Interviewer: The target is small ribosomal subunit protein bS6c from Galdieria: MNIKQQQRRKFNDYETVYLIKPDLNEIQFLNLVQYLQQLLINNKAQNVVSKSKGKIKLSYTINNYNEATFIETSFIANGKVIEVFEKYLKENENILRYISFKKKFFYKE

The starting binder is a nanobody: QLQLVESGGGLVQAGGSMRLSCAASRNIADYPVGWHRQAPGKQRELVAKISGTDTVYADSVKGRFTISRDNTKNTVYLQMNSLKVEDTAVYYCAAWSKDVIRFYWGQGTQVTVSS

This is the structural model for those sequences.
Amino acid sequence: MNIKQQQRRKFNDYETVYLIKPDLNEIQFLNLVQYLQQLLINNKAQNVVSKSKGKIKLSYTINNYNEATFIETSFIANGKVIEVFEKYLKENENILRYISFKKKFFYKE
Amino acid sequence: QLQLVESGGGLVQAGGSMRLSCAASRNIADYPVGWHRQAPGKQRELVAKISGTDTVYADSVKGRFTISRDNTKNTVYLQMNSLKVEDTAVYYCAAWSKDVIRFYWGQGTQVTVSS
Repeated sequence: MNIKQQQRRKFNDYETVYLIKPDLNEIQFLNLVQYLQQLLINNKAQNVVSKSKGKIKLSYTINNYNEATFIETSFIANGKVIEVFEKYLKENENILRYISFKKKFFYKE
Repeated sequence: QLQLVESGGGLVQAGGSMRLSCAASRNIADYPVGWHRQAPGKQRELVAKISGTDTVYADSVKGRFTISRDNTKNTVYLQMNSLKVEDTAVYYCAAWSKDVIRFYWGQGTQVTVSS
């Protein structure tokens, strides 16, 4: 057992922004956001918080959409969780774009 | 700390009716509240939502289910009519804030529709 290798398995603060097609009805939208939050929680992410910026106008079209619903999700997780999350975002037809940021801030809660 | 408790589930024949209740531990008049269901092997899905006086329904339940609210009792109801076998699921009540999407869930109540 290598104690130093165990200490290198660290959780990081992540923020993922994703853009949802603007033409989802409210039921579809809430189901999608709820599912994404549960996906993170089921994979042991901590402190999952989502904020909606509402529909925003895009500075360029994506798949012929000129607007999208902007969701900002913050969570604490290891790299495996971010990989699972981003794979789902990439494969979901209702997600136009996504990007994740690893926060470099010093994490002294 | 918001707590939600569902009640009213049980066994009912297809074509029948049932009313579910969701009692909140505090005032939820300003919270969007939804009824969700989860059938075995399926994802949990929102079937009805009430926000203020506005109601929204999934296509699969429109015309059959009615969500309503009694703010004097901090209770939200789901009236389910013309029940079908495919409505069989555990039904969950949820509430969330508009600014921060954070769901508060009850423990669920089983609804079983027999043919």

How does it sit?

Designer: Mostly along a target helix. Numbering each chain sequentially, binder framework residues Gln43, Leu46 and Trp105 meet target Tyr35, Ile27 with Leu30, and Gln34, respectively. The CDR2 loop lies by target Glu26, while CDR3 reaches across the helix to a strand at Ser50. All structures and outcomes here are computed predictions, untested by experiment.

Interviewer: Binder Ile101 touches target Val33 and makes backbone hydrogen bonds with Gln37 and Ser50. Does isoleucine 101 to tyrosine give a stronger or weaker binder?

Designer: Far weaker, by prediction, with no reliable placement on the target. The larger ring may be hard to fit between helix and strand.

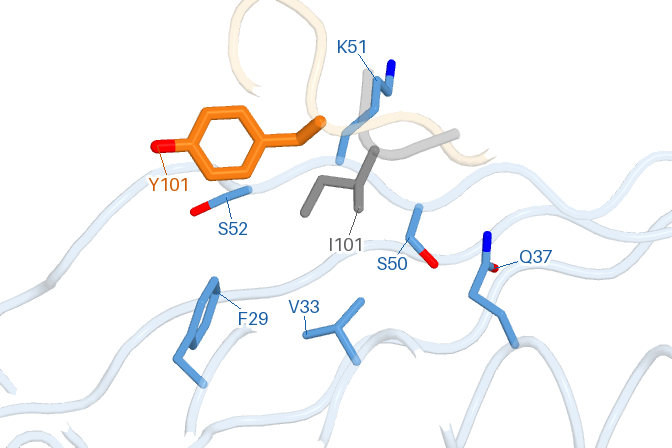
Isoleucine 101 to tyrosine, with the old side chain gray, the new one orange, and target residues including Phe29, Val33 and Ser50 blue. Throughout, dashed lines are the polar contacts of just the one model drawn; a bond that most other predictions lack is treated as absent in the text.

Interviewer: Binder Val56 touches target Glu26 and Ile27, while binder Asp99 grazes the target strand from Ser50 to Ser52. With valine 56 to asparagine and aspartate 99 to tryptophan, would binding suffer?

Designer: No, predicted binding improves, and this becomes the reference. Asn56 keeps target Ile27, Trp99 brushes target Lys51 and Ser52, and binder Ile101 gains target Phe29. This variant alone cannot say which edit helps.

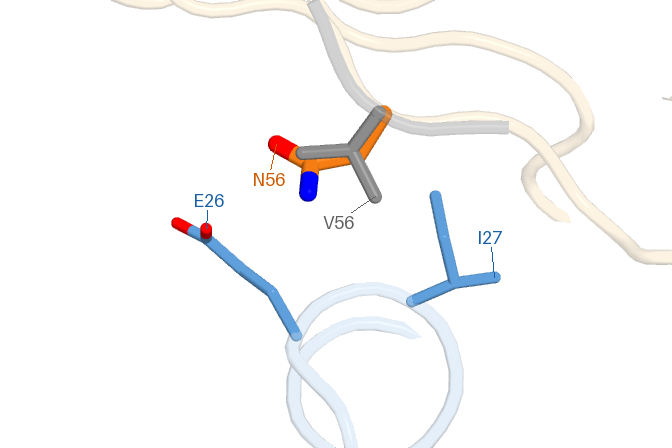
Valine 56 to asparagine, beside target Glu26 and Ile27.

Interviewer: Binder Phe103 rests against target Gln34 and Gln37. Does phenylalanine 103 to glutamine change the hold?

Designer: Yes, the modelled hold is far poorer, and no dependable pose emerges. A flexible polar side chain probably cannot replace the ring's broad packing surface.

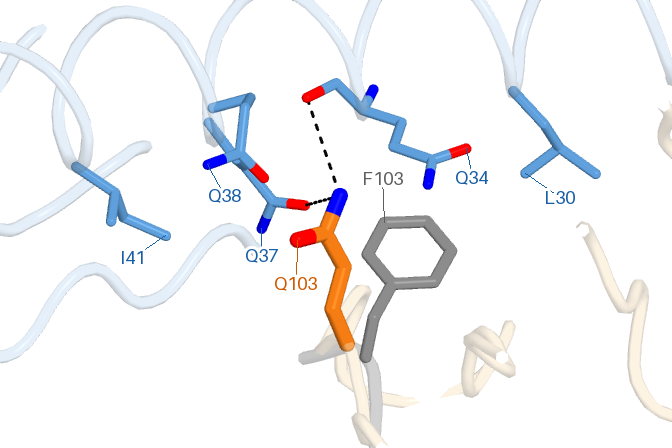
Phenylalanine 103 to glutamine, near target Leu30, Gln34 and Gln37.

Interviewer: Binder Ile101 now packs against target Phe29, Val33 and Ser50. Does isoleucine 101 to threonine outperform the reference?

Designer: No, it is predicted to underperform badly, and its placement is uncertain. Threonine is also branched, but probably too small and polar for this largely hydrophobic patch.

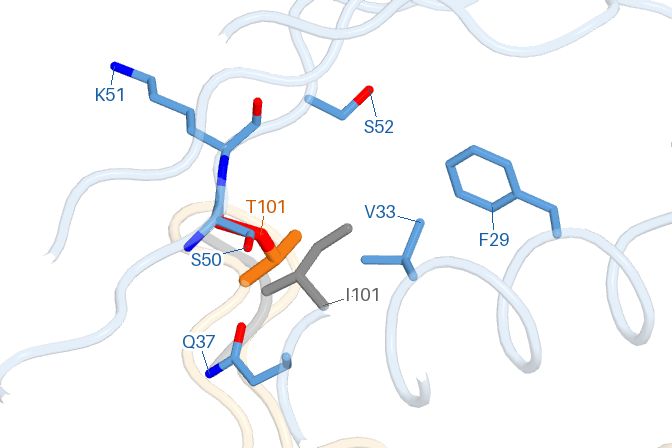
Isoleucine 101 to threonine, near target Phe29, Val33 and Ser50.

Interviewer: Take isoleucine 101 to tyrosine at that patch, plus phenylalanine 103 to leucine against target Gln34 and Gln37. Does the pair improve or worsen binding?

Designer: It greatly worsens predicted binding, leaving no trustworthy pose. Disturbing two neighbouring CDR3 contacts may be too much, though their shares cannot be separated here.

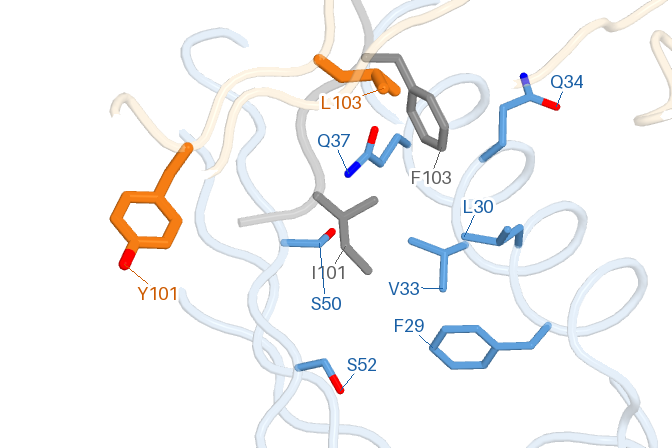
Isoleucine 101 to tyrosine and phenylalanine 103 to leucine, laid onto the earlier design's pose near target Phe29, Val33, Gln34 and Gln37.

Interviewer: Binder Lys49 touches target Leu30 and forms a salt bridge with Glu26. How does lysine 49 to glutamate compare with the reference in affinity?

Designer: Its expected affinity falls far short, with no settled binding position. Reversing the charge likely turns attraction to target Glu26 into repulsion.

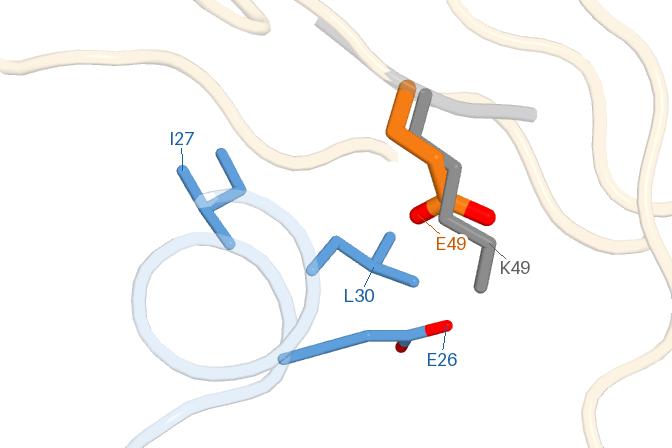
Lysine 49 to glutamate, with target Glu26, Ile27 and Leu30.

Interviewer: Binder Trp96 lies against target Leu30. Is the tryptophan 96 to arginine variant stronger or weaker?

Designer: Much weaker in the prediction, and it cannot be placed reliably. A charged side chain is presumably a poor partner for leucine's hydrocarbon surface.

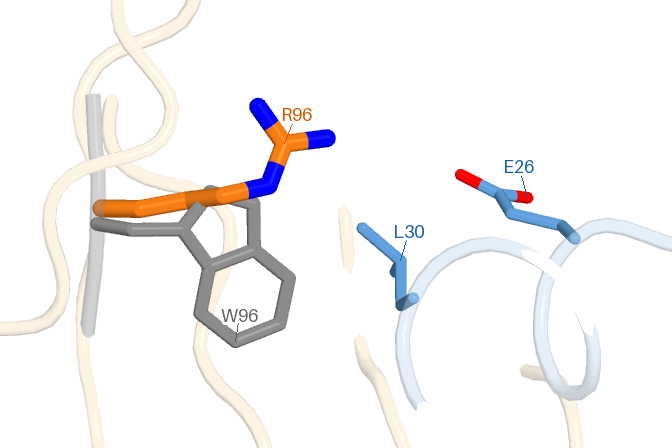
Tryptophan 96 to arginine, near target Glu26 and Leu30.

Interviewer: Would binding suffer with phenylalanine 103 to leucine alone, replacing the ring against target Gln34 and Gln37?

Designer: Yes, predicted binding suffers severely, again without a dependable pose. Hydrophobicity alone seems insufficient, and the ring's size or flatness may matter.

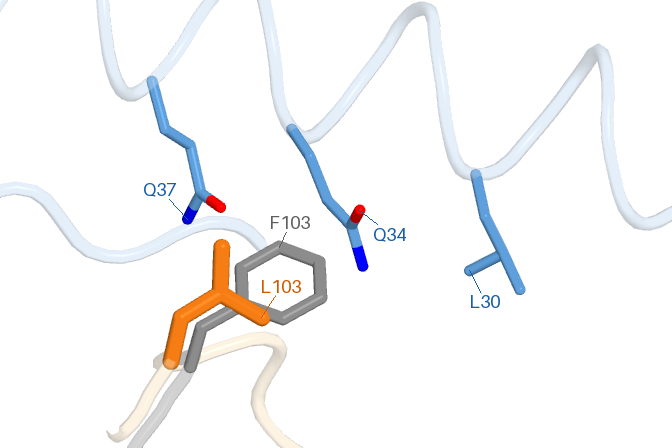
Phenylalanine 103 to leucine, with target Leu30, Gln34 and Gln37.

Interviewer: If we swap tryptophan 96 to tyrosine, at the contact with target Leu30, does the binder hold on differently?

Designer: Yes, its computed hold weakens. Tyr96 still touches that leucine, so I infer that a single ring preserves the arrangement but packs less fully than tryptophan's two.

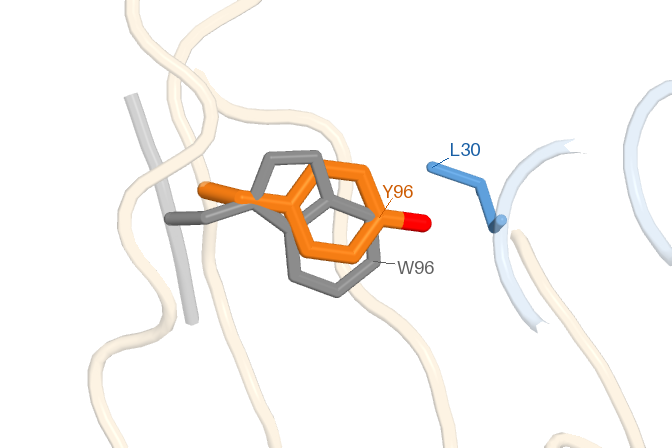
Tryptophan 96 to tyrosine, beside target Leu30.

Interviewer: Binder Pro32, in CDR1, has no consistent target contact. Does proline 32 to asparagine outperform the reference?

Designer: Yes, it is predicted to bind better, so Asn32 joins Asn56 and Trp99 in the reference. It makes no consistent contact either, so contacts don't explain the gain. Releasing proline's backbone constraint might let the loops settle differently.

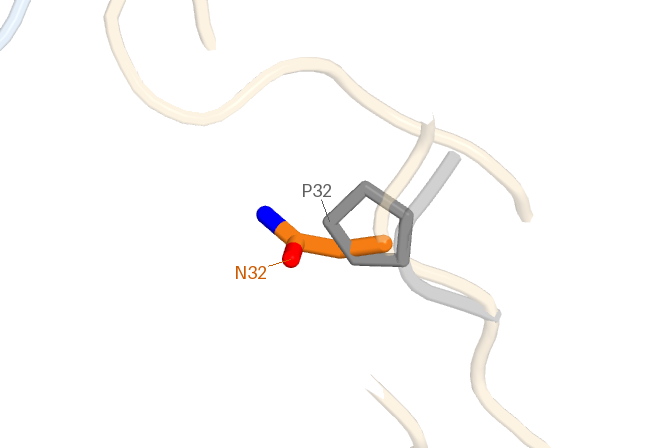
Proline 32 to asparagine, with no target residue close enough to draw.

Interviewer: Binder Ile101 still meets target Phe29, Val33 and Ser50. Does isoleucine 101 to tryptophan improve or worsen binding?

Designer: It worsens modelled binding sharply. Trp101 keeps those contacts and adds target Ser52 and Ile71, and binder His36 reaches target Gln34. However, binder Trp99 loses a backbone hydrogen bond that it makes with target Ser52 in the reference. The bulk may push the loop off the strand, outweighing the added contacts.

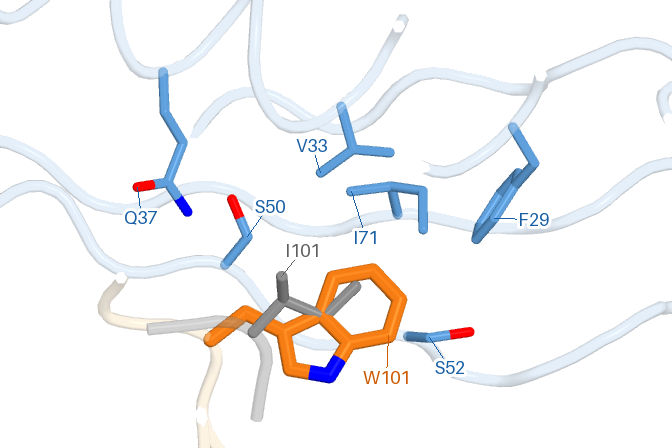
Isoleucine 101 to tryptophan, among target Phe29, Val33, Ser50, Ser52 and Ile71.

Interviewer: How does phenylalanine 103 to methionine, at the contact with target Gln34 and Gln37, compare in affinity?

Designer: It falls short of the reference in the prediction. Met103 keeps only Gln34. Binder Trp105 loses that same target residue, and binder Trp99 loses its bond to target Ser52, suggesting that the ring also supports neighbouring contacts.

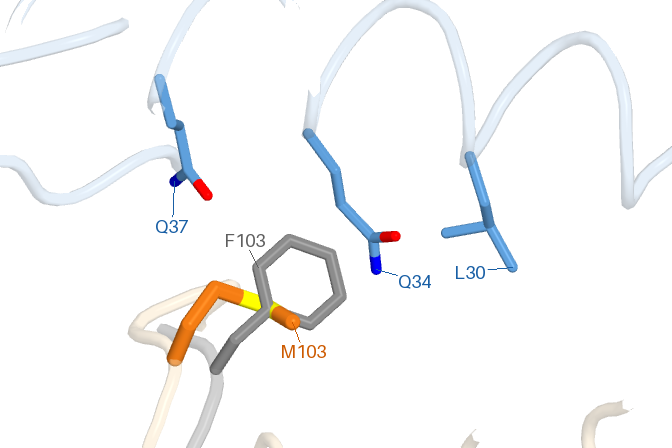
Phenylalanine 103 to methionine, near target Leu30, Gln34 and Gln37.

Interviewer: Binder Asp54, in CDR2, makes no lasting target contact. Is aspartate 54 to serine stronger or weaker?

Designer: Neither; predicted binding is about on par, and the reference keeps aspartate. Serine doesn't engage the target either, which probably explains the indifference.

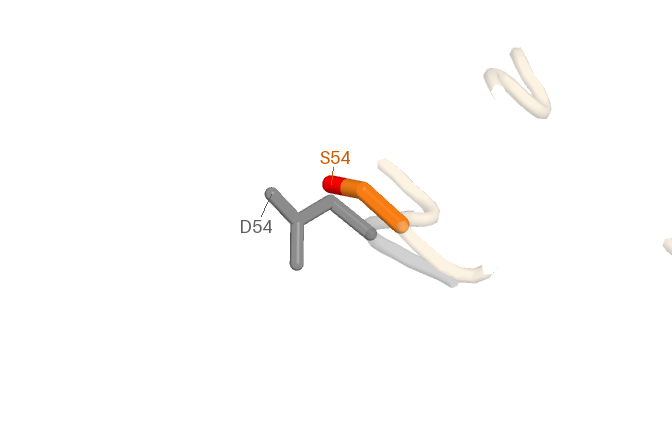
Aspartate 54 to serine, with no target residue near enough to show.

Interviewer: Binder Trp96 touches target Leu30, while binder Trp99 both packs against and bonds with target Ser52. Would binding suffer with tryptophan 96 to phenylalanine and tryptophan 99 to asparagine?

Designer: Yes, it is expected to suffer. Phe96 still meets the leucine, and Asn99 keeps the backbone bond but loses the packing. Reduced surface at either position could be responsible.

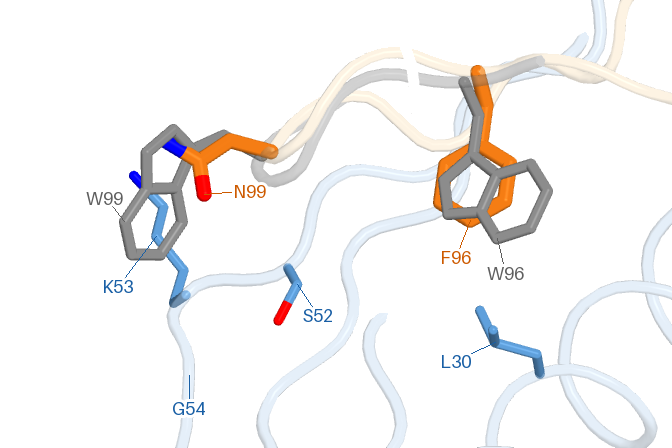
Tryptophan 96 to phenylalanine and tryptophan 99 to asparagine, with target Leu30, Ser52, Lys53 and Gly54.

Interviewer: On the present reference, does isoleucine 101 to tyrosine, against target Phe29, Val33 and Ser50, alter the hold?

Designer: Yes, the predicted hold loosens. This time there is a clear pose: Tyr101 adds target Leu30, and binder His36 touches target Gln34. As with tryptophan here, binder Trp99 loses its bond to target Ser52, again suggesting that bulk displaces the loop.

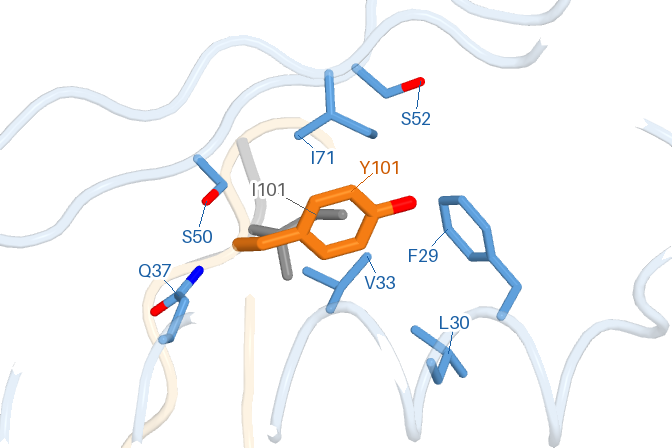
Isoleucine 101 to tyrosine, among target Phe29, Leu30, Val33, Ser50 and Ser52.

Interviewer: Binder Asn56 currently touches target Glu26 and Ile27. Does reverting asparagine 56 to valine outperform the reference?

Designer: Yes, it outperforms in computed binding and becomes the reference. Val56 touches only target Ile27, plausibly a better hydrophobic match, and binder Arg102 gains target Val49. This hints that Trp99 drove the earlier paired gain, although binder position 32 has changed since.

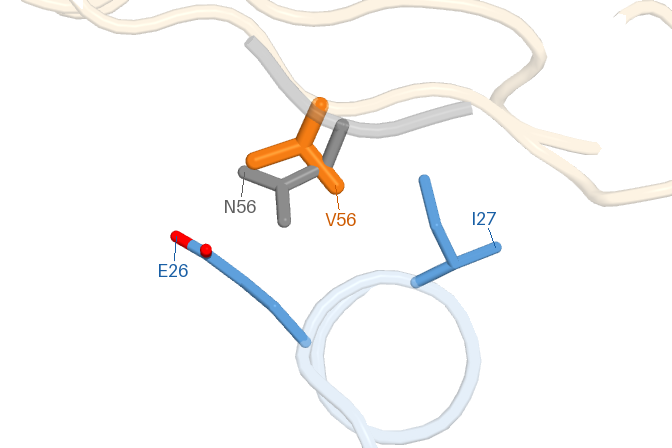
Asparagine 56 to valine, beside target Glu26 and Ile27.

Interviewer: Binder Ala58 just grazes target Ile27, and binder Phe103 meets target Gln34 and Gln37. Do alanine 58 to leucine and phenylalanine 103 to isoleucine improve or worsen binding?

Designer: They worsen it greatly in the prediction, leaving no credible pose. Losing the ring would fit the other results at 103, but Leu58 could contribute too.

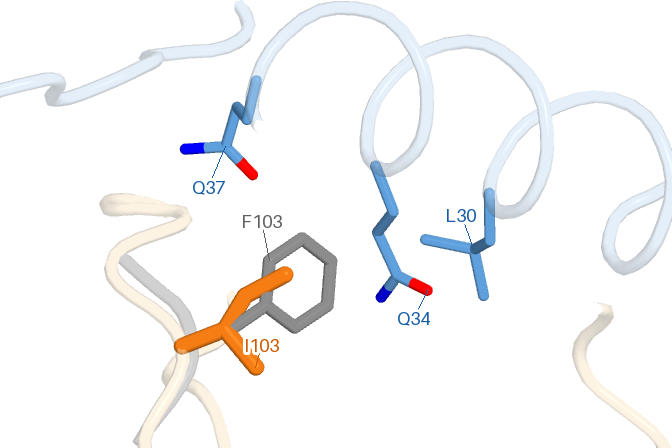
Phenylalanine 103 to isoleucine, near target Leu30, Gln34 and Gln37.

Interviewer: Binder Val56 and Trp96 touch target Ile27 and Leu30, respectively. How does affinity compare after valine 56 to threonine and tryptophan 96 to tyrosine?

Designer: Predicted affinity falls far below the reference. Both contacts persist, and Thr56 even adds a hydrogen bond to target Glu26, so contacts alone don't explain the drop. Tyr96 was already unfavourable by itself, and polarity at 56 may add to the cost.

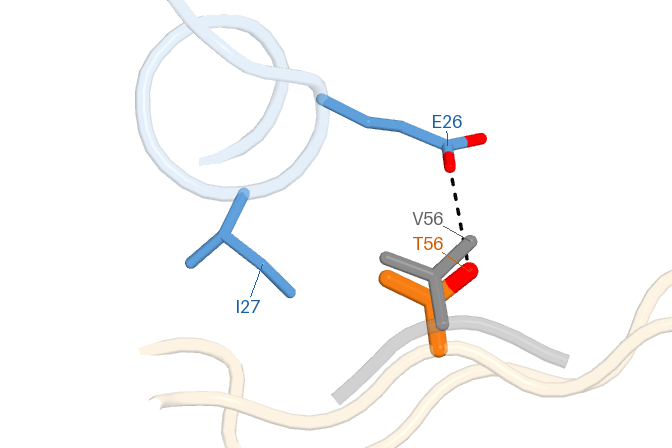
Valine 56 to threonine, beside target Glu26 and Ile27.

Interviewer: Which design comes out best overall?

Designer: The one carrying proline 32 to asparagine and aspartate 99 to tryptophan, with Val56 restored. It is predicted to bind far better than the start, with a confidently modelled interface.

Its sequence is: QLQLVESGGGLVQAGGSMRLSCAASRNIADYNVGWHRQAPGKQRELVAKISGTDTVYADSVKGRFTISRDNTKNTVYLQMNSLKVEDTAVYYCAAWSKWVIRFYWGQGTQVTVSS

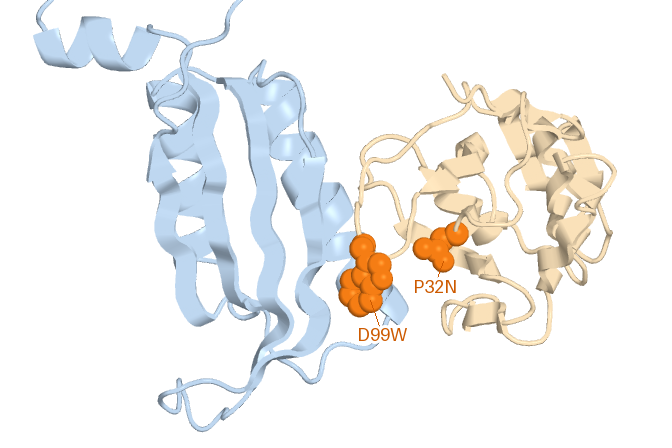
The final complex, with the target pale blue, the binder pale orange, and side chains that differ from the start as orange spheres.

Interviewer: What does this target want from a binder?

Designer: Along the target helix, the predictions favor binder Lys49 for a salt bridge to Glu26, a small hydrophobic Val56 against Ile27, a broad aromatic Trp96 over Leu30, and the flat ring of Phe103 against Gln34 and Gln37. Binder framework residues Gln43, Leu46 and Trp105 also touch this helix, though no variant tests them.

Toward the target strand, they favor a medium-sized hydrophobic residue, binder Ile101, against target Phe29 and Val33, with its backbone bonded to Ser50. Binder Trp99 appears to extend that pairing to target Ser52. Away from the interface, they prefer asparagine to proline at binder position 32.

In the binder, they argue against a negative charge at 49, arginine or a smaller ring at 96, threonine or bulky aromatics at 101, and removing the ring at 103. Extra contacts do not guarantee better predicted binding, especially when backbone pairing with the target strand is lost.